# A minibinder against a Catenulispora HAD-IA family hydrolase

The surface that this binder covers on its target, a HAD-IA family hydrolase from Catenulispora, is made of several loops and the helices beside them. It mixes aromatic rings, prolines and glycines with side chains of both charges.

Target sequence: MPRLALFDLDDTLISSKGAFIAWIEQVVAEHGVGGDALGFLEKEHVYWTGSPDDAFRGVADYFGLSADPAELMRDYRLRMVDLLVTYPGVAEGLEALRDAGWRIGIVTNGYGDFQNTKIDAVGLRAYVDVVCVSDVEGTWKPESKIFELASDRAGAPLEGGWMVGDSLGADIAGGNGVGMHTAWLHHGRPLPSALAGDPQPEHVIEHTAEAFDLILGRP

Starting minibinder, 67 residues: MFPPDVYFDDLALSYPLEEFKKEFAKVLEENVKDHEKHPDDFPMTLESLKKMFDDQYKYFVGWYERQ

In silico complex, binder last:
């Protein structure tokens, strides 16, 4: 009987932060300004600060760009798709899960055409059985319904399945809420404290490739 | 670019409850204003955006209240 492995997309299977860094490097070079992308991101807690307008205003201000923040955001959206890469070991790991009889899904909060464009651009479509994008489905992680939809479409139960992602409040809370095994990709963030009854990740991983070993039961 | 899920994780891991509430409310207000100005730049309706934020708020306040 097939078992279910669900994955978040951004910063779990694909390096969306890496694409943002690469975009900044292109913009910096094109405008002939100083500074570096990693210095910017270290100053900002994530590659988003507040609202989208505030985030791209932050980019313009940090690098001394005269460009309108809205124009920067539109330029980023146009170019980032070609800058995306999968994390090391992702294609091989997904193939190994398929070979072991696992059903594979992507469950992602985002806009339908944009998230699907990302999946196609990096060649992930061929490795997955289902894709659930919150905008298309009308439900968002951590709501149980988006996980139930993925399970139904994959023809594999949630029980005994896995949810792998980088968000405690969306991926881990959602996976725990439907009784799945969970693996949290920490990206250098502090481990959650032991909170009574709150969703805790069953596993904490540093690299996405570790998730495939956990799922397959490899030492 | 959307959503800010990881940002709220980082706030909840880094700050006491009252600071979290303050920053959360600020980010929500800014996103609502941006949605009203540029609705086509968001992958959801304003109503769905507010629901997503409300769900995240309740989740993380629950973490604090169980301390």
């Amino acid at each position: 009987m097939p078992r279910l492995a669900l994955f978040d997309l951004d910063d779990t299977l694909i390096s969306s932060k890496g694409a943002f860094i690469a975009w900044i490097e292109q913009v910096v070079a094109e405008h002939g300004v100083g500074g570096d992308a990693l210095g910017f991101l270290e100053k900002e807690h994530v590659y988003w600060t507040g609202s989208p307008d505030d985030a791209f205003r932050g980019v313009a201000d940090y690098f001394g760009l005269s460009a309108d923040p809205a124009e920067l955001m539109r330029d980023y959206r146009l170019r980032m798709v070609d800058l995306l890469v999968t994390y090391p070991g992702v294609a091989e790991g997904l193939e190994a899960l398929r070979d072991a009889g696992w059903r594979i899904g992507i469950v992602t909060n985002g806009y339908g055409d944009f998230q699907n464009t990302k999946i196609d651009a990096v060649g992930l479509r061929a490795y997955v059985d289902v894709v659930c994008v919150s905008d298309v489905e009308g439900t968002w992680k951590p709501e149980s319904k988006i996980f139930e939809l993925a399970s139904d479409r994959a023809g594999a139960p949630l029980e005994g399945g896995w949810m792998v992602g980088d968000s405690l409040g969306a991926d881990i809370a959602g996976g725990n809420g439907v009784g799945m095994h969970t693996a949290w990709l920490h990206h250098g963030r502090p481990l959650p404290s032991a909170l009574a009854g709150d969703p805790q990740p069953e596993h904490v991983i540093e690299h996405t490739a570790e998730a495939f070993d956990l799922i397959l039961g490899r030492p | 670019m959307f959503p800010p899920d990881v940002y709220f994780d980082d706030l909840a891991l880094s700050y006491p409850l009252e600071e979290f509430k303050k920053e959360f409310a600020k980010v929500l207000e800014e996103n609502v204003k941006d949605h009203e100005k540029h609705p086509d730049d968001f992958p959801m309706t304003l109503e769905s955006l507010k629901k997503m934020f409300d769900d995240q708020y309740k989740y993380f306040v629950g973490w604090y209240e169980r301390q």

All structures and binding changes here came from a model's predictions, and none was measured. Each variant was built on, and compared with, the best design up to that point, called the working design.

## The binder's central loop, chain ends and first two helices

With Asp41Lys, the predicted affinity of the binder for the target fell. Asp41, in the binder's central loop, had rested against target Met73 and made a backbone hydrogen bond to target Arg77. The variant could not be placed reliably, so repulsion between lysine and the target's nearby arginines is only a plausible explanation.

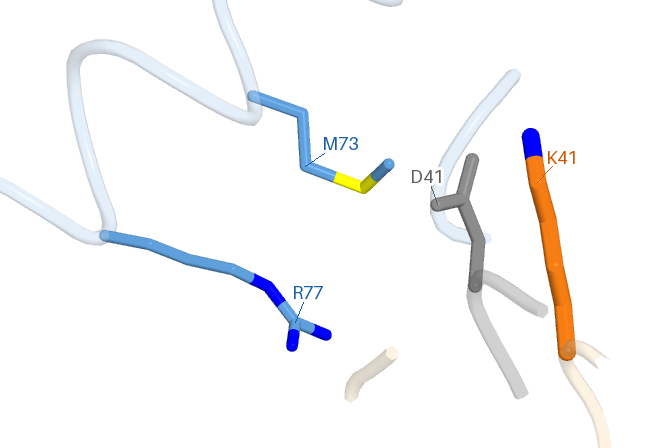
Asp41Lys near target Met73 and Arg77, with the old side chain in gray, the new one in orange and target residues in blue. The close-ups each come from a single predicted structure, whose polar contacts are dashed; a bond that most other predictions lack is treated as absent in the text.

Introduced into the binder, Met1Val/Asn31Met gave a weaker computed affinity. Binder Met1 had lain against target Tyr76, and Asn31, in binder helix 2, against target Ser51. The model found no dependable arrangement for this complex, and the loss cannot be assigned to either change alone.

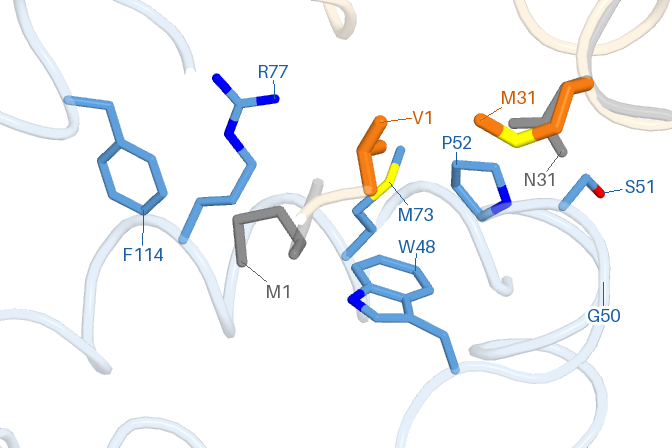
Met1Val/Asn31Met laid onto the earlier design's pose, with target Trp48, Gly50, Ser51, Pro52, Met73, Arg77 and Phe114.

With Asp34His/Arg66Val introduced, the modelled affinity dropped. Binder Asp34 had hydrogen-bonded to target Ser51 and the backbone of target Asp53, despite that residue's like charge. In helix 3, binder Arg66 had formed a salt bridge with target Asp198. Losing either set of polar contacts may have mattered, but the variant's binding mode was uncertain.

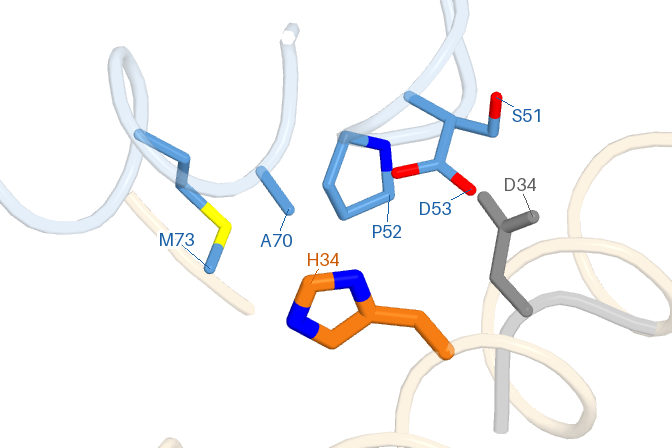
Asp34His with target Ser51, Pro52, Asp53, Ala70 and Met73.

With Asp5Arg, the expected affinity also declined. Asp5, in binder helix 1, had sat against target Ala170. A long, positive side chain may fit poorly there, although no reliable structure showed this. The starting sequence remained the working design.

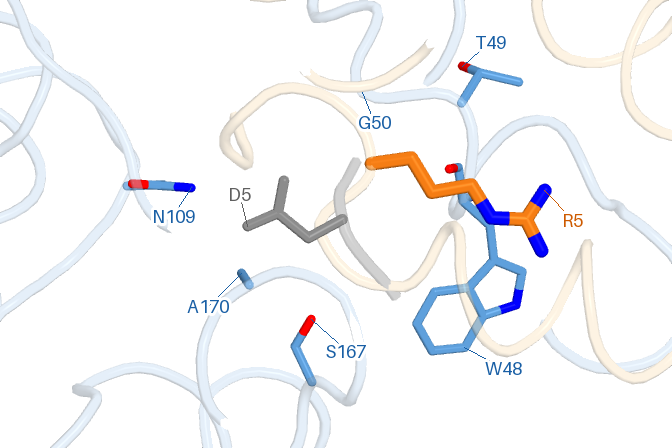
Asp5Arg with target Trp48, Thr49, Gly50, Asn109, Ser167 and Ala170.

Introduced into the binder, Asp41Leu improved the predicted affinity. Leucine gave up the backbone hydrogen bond to target Arg77 but nestled against target Ala70, Met73 and Arg74, while binder Asp40 gained a salt bridge to that same Arg74. This target helix probably favors a nonpolar partner for its alanine, its methionine and the hydrocarbon stem of its arginine, which would fit the poorer results of both aspartate and lysine. The change was carried forward.

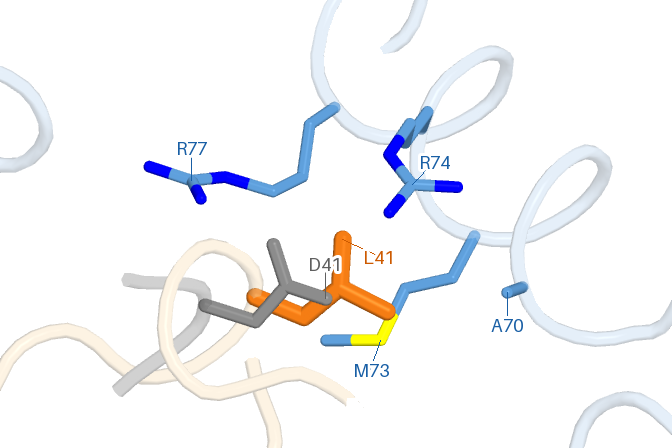
Asp41Leu with target Ala70, Met73, Arg74 and Arg77.

## The binder's helices against the target's loops

With Trp63Gly introduced, the computed affinity fell sharply. Trp63, in binder helix 3, had covered target Leu168, Leu195 and Asp198 and hydrogen-bonded to the aspartate. Glycine offers no side chain to fill that space and also tends to destabilize helices. Either effect could have contributed, and the model did not settle on a placement.

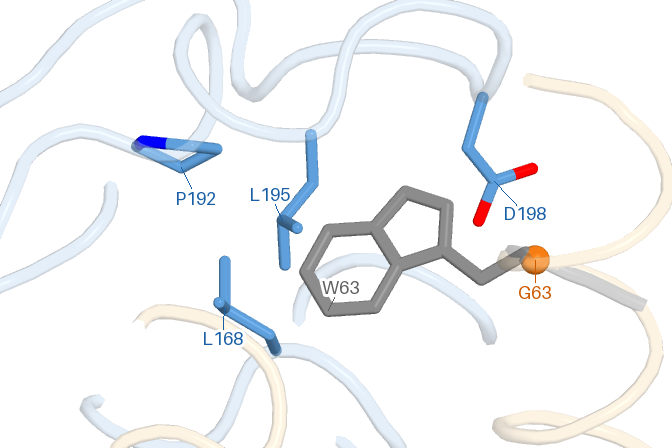
Trp63Gly laid onto the earlier design's pose, with target Leu168, Pro192, Leu195 and Asp198.

With Tyr7Phe/Asp10Glu, both in helix 1, the predicted affinity stayed about where it was. Binder Tyr7 had leaned on target Trp48 and Thr49, whereas phenylalanine only grazed Trp48 and Gly50. Binder Asp10 had hardly reached target Arg189, but the longer glutamate formed a salt bridge with it and met target Val46. Gains and losses may have cancelled, and the pair was not kept.

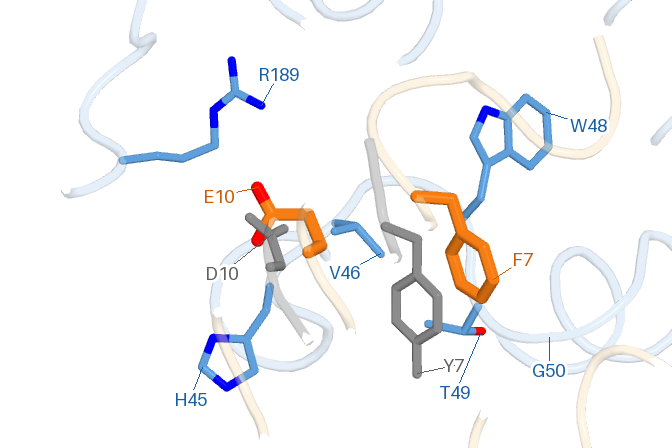
Tyr7Phe/Asp10Glu with target His45, Val46, Trp48, Thr49, Gly50 and Arg189.

Introduced into helix 3, Asp55Thr gave a greatly improved modelled affinity. The aspartate had placed a negative charge close to target Glu143, whereas threonine fitted against both that glutamate and target Trp140. Relief of repulsion, together with the new packing, is the likely reason. Elsewhere, binder Val6 picked up target Asp166, and binder Pro43 picked up target Phe114. The gain came despite the loss of salt bridges from binder Asp9 to target Arg189 and from binder Lys51 to target Glu143. This variant became the working design.

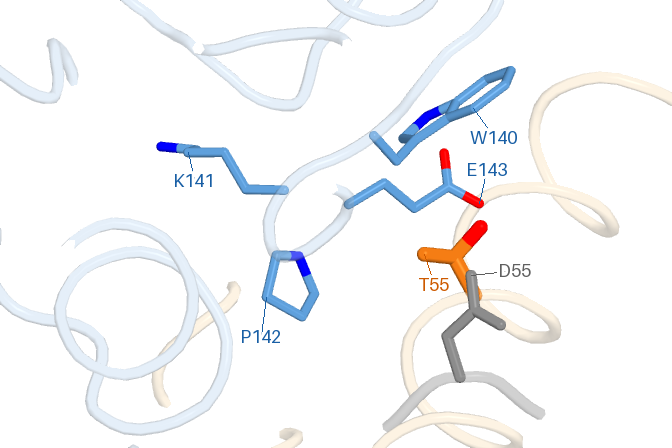
Asp55Thr with target Trp140, Lys141, Pro142 and Glu143.

With Glu30Ala/Phe60Trp introduced, the predicted affinity rose. Glu30, in binder helix 2, had sat near the like charge of target Asp54, while alanine only brushed target Ser51. In helix 3, tryptophan kept phenylalanine's contact with target Gly169 and extended to target Pro199. Less repulsion, a broader ring or both could explain the gain, since neither change was tested alone. Both were carried forward.

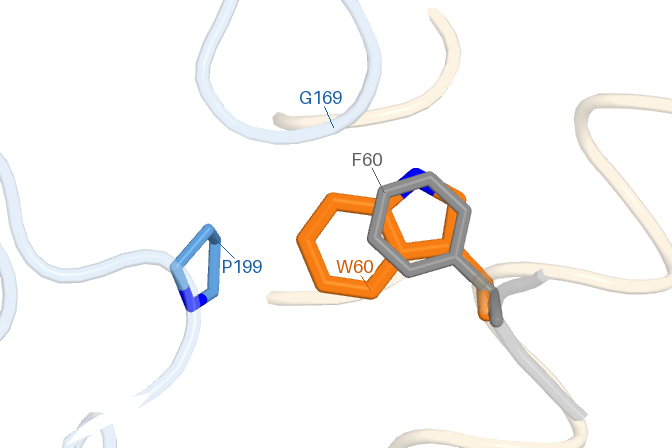
Phe60Trp with target Gly169 and Pro199.

## Helix 1 and the loop facing target Tyr111

With Tyr7Phe/Met44Gln, the computed affinity was essentially unchanged. Phenylalanine kept tyrosine's contacts with target Trp48 and Gly50 but lost Thr49. In the central loop, glutamine lay against target Tyr111 as methionine had. Neither the tyrosine hydroxyl nor a nonpolar residue at binder position 44 appeared essential, and the pair was not adopted.

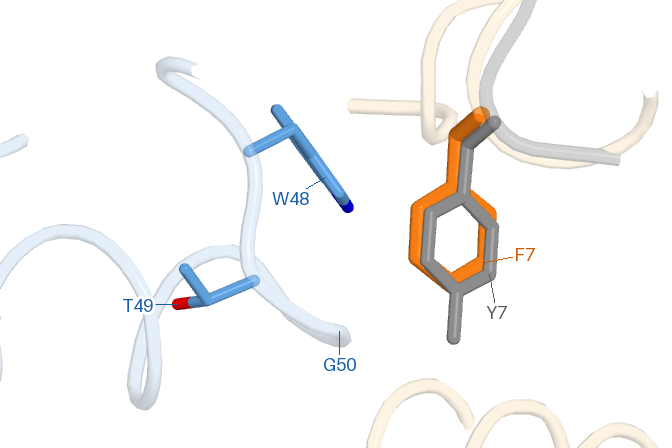
Tyr7Phe with target Trp48, Thr49 and Gly50.

Introduced into the binder, Asp5Asn conserved the expected affinity and was not kept. Like aspartate, asparagine hydrogen-bonded to target Asn109 and touched target Ala170, though it packed less against Asn109. Taken with the arginine result on an earlier design, this suggests that a compact polar side chain matters more here than a negative charge.

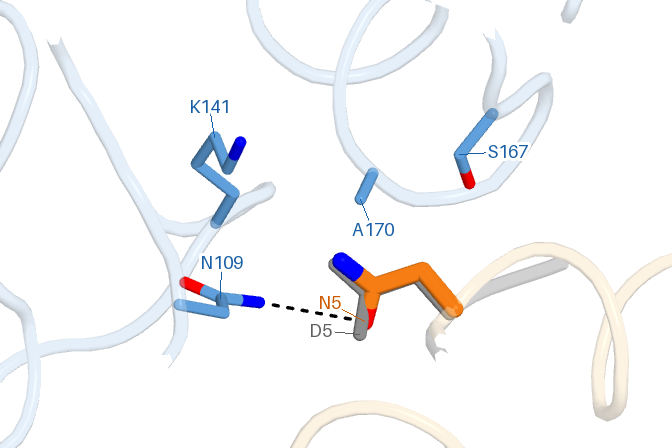
Asp5Asn with target Asn109, Lys141, Ser167 and Ala170.

With Pro43Ile introduced, the modelled affinity held steady. Isoleucine met the same two target rings as proline, Tyr111 and Phe114. Nonpolar contact therefore seemed sufficient at this loop position, without proline's rigidity. The working design retained proline.

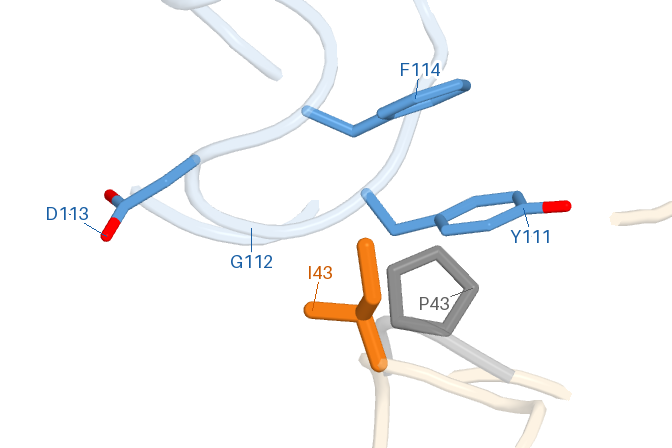
Pro43Ile with target Tyr111, Gly112, Asp113 and Phe114.

## Around target Trp140, Pro52 and Tyr111

With Lys51Gln, the predicted affinity stayed level, and the change was set aside. Both side chains lay along target Trp140 from binder helix 3. The lysine's salt bridge to target Glu143 had already disappeared with Asp55Thr, which may be why its charge was dispensable.

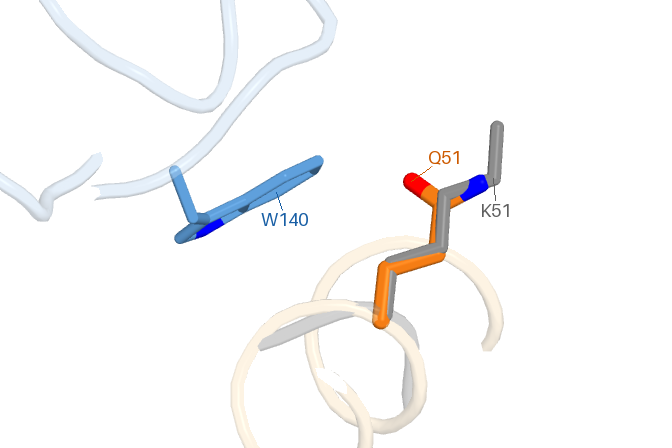
Lys51Gln with target Trp140.

Introduced together, Phe2Trp/Asn31Asp left the computed affinity much the same. Near the binder's N terminus, tryptophan kept phenylalanine's contacts with target Pro52 and Tyr111 and added target Met73. Binder position 31 traded a hydrogen bond to the backbone of target Gly50 for contact with target Ser51. Neither change was carried forward.

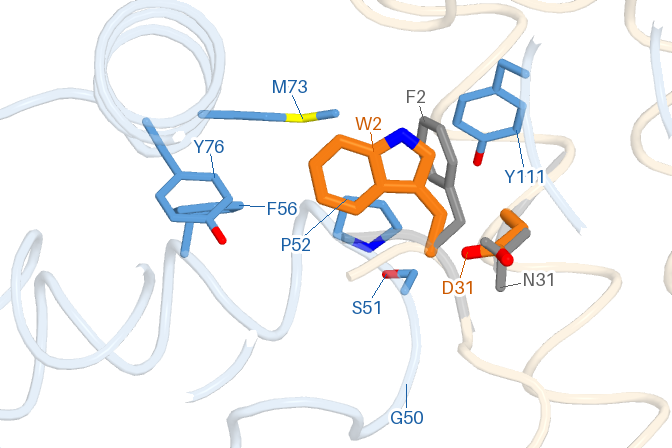
Phe2Trp/Asn31Asp with target Gly50, Ser51, Pro52, Phe56, Met73, Tyr76 and Tyr111.

With Phe2Trp introduced alone, the predicted affinity again held steady. This time the ring left target Tyr111 and lay among target Tyr47, Ser51, Pro52 and Ala55. Target Pro52 was the partner common to every arrangement, and phenylalanine, which stayed in the working design, apparently covered it well enough.

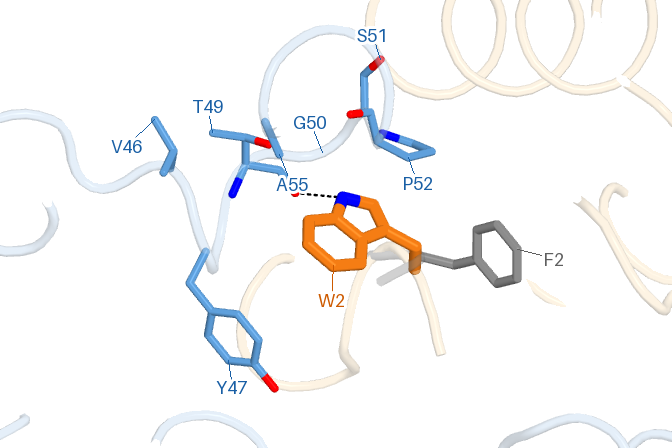
Phe2Trp with target Val46, Tyr47, Thr49, Gly50, Ser51, Pro52 and Ala55.

With Met44Leu, the modelled affinity hardly moved, so methionine was retained. Leucine rested on target Tyr111, just as methionine and glutamine had. This loop position seemed to accept medium-sized, uncharged side chains of differing polarity.

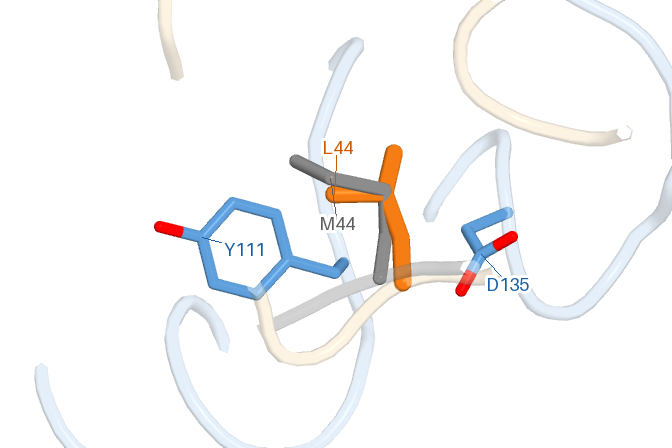
Met44Leu with target Tyr111 and Asp135.

Introduced into helix 3, Leu49Met/Thr55Val conserved the predicted affinity and was not adopted. Binder Leu49 had no consistent partner on the target, and methionine only skimmed target Tyr111. Valine matched threonine's contacts with target Trp140 and Glu143. This supports the inference that the gain at binder position 55 came from a small, uncharged side chain, with little owed to the hydroxyl.

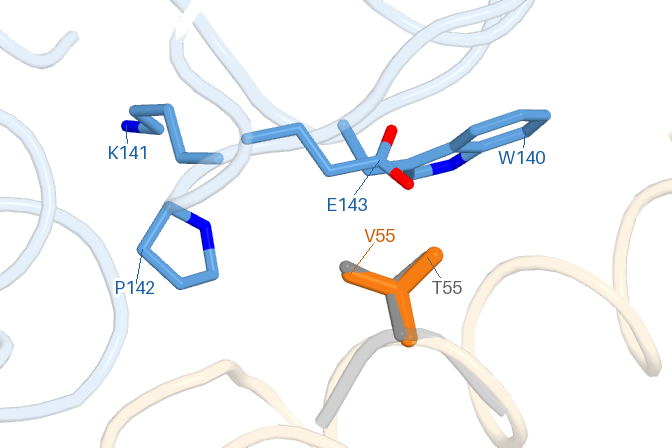
Thr55Val with target Trp140, Lys141, Pro142 and Glu143.

## The whole interface

The best design carried Glu30Ala/Asp41Leu/Asp55Thr/Phe60Trp. It was predicted to bind far better than the starting design, with a confidently modelled interface.

Final sequence: MFPPDVYFDDLALSYPLEEFKKEFAKVLEANVKDHEKHPDLFPMTLESLKKMFDTQYKYWVGWYERQ

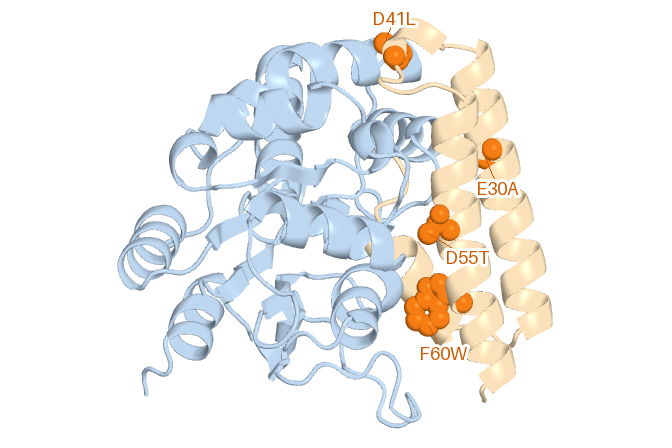
The final complex, with the target in pale blue, the binder in pale orange and the side chains that differ from the start as orange spheres.

The predictions favor a small, uncharged side chain such as threonine or valine at binder position 55, against target Trp140 and Glu143, and leucine at position 41, against target Ala70, Met73 and Arg74. They also favor keeping binder Trp63 beside target Leu195 and Asp198. Alanine at binder position 30 and tryptophan at 60 are supported as a pair.

Elsewhere on the binder, position 5 suits aspartate or asparagine, hydrogen-bonded to target Asn109. Positions 2 and 7 accepted other aromatic rings, and 43, 44 and 51 accepted the uncharged replacements tried, all without predicted gain. Met1, Asn31, Asp34 and Arg66 are reasonable to keep, though the evidence came only from paired changes, and position 31 tolerated aspartate.

The predictions argue against placing acidic side chains next to target Glu143 and possibly target Asp54. On the binder, they also disfavor aspartate or lysine at position 41, arginine at 5 and glycine at 63.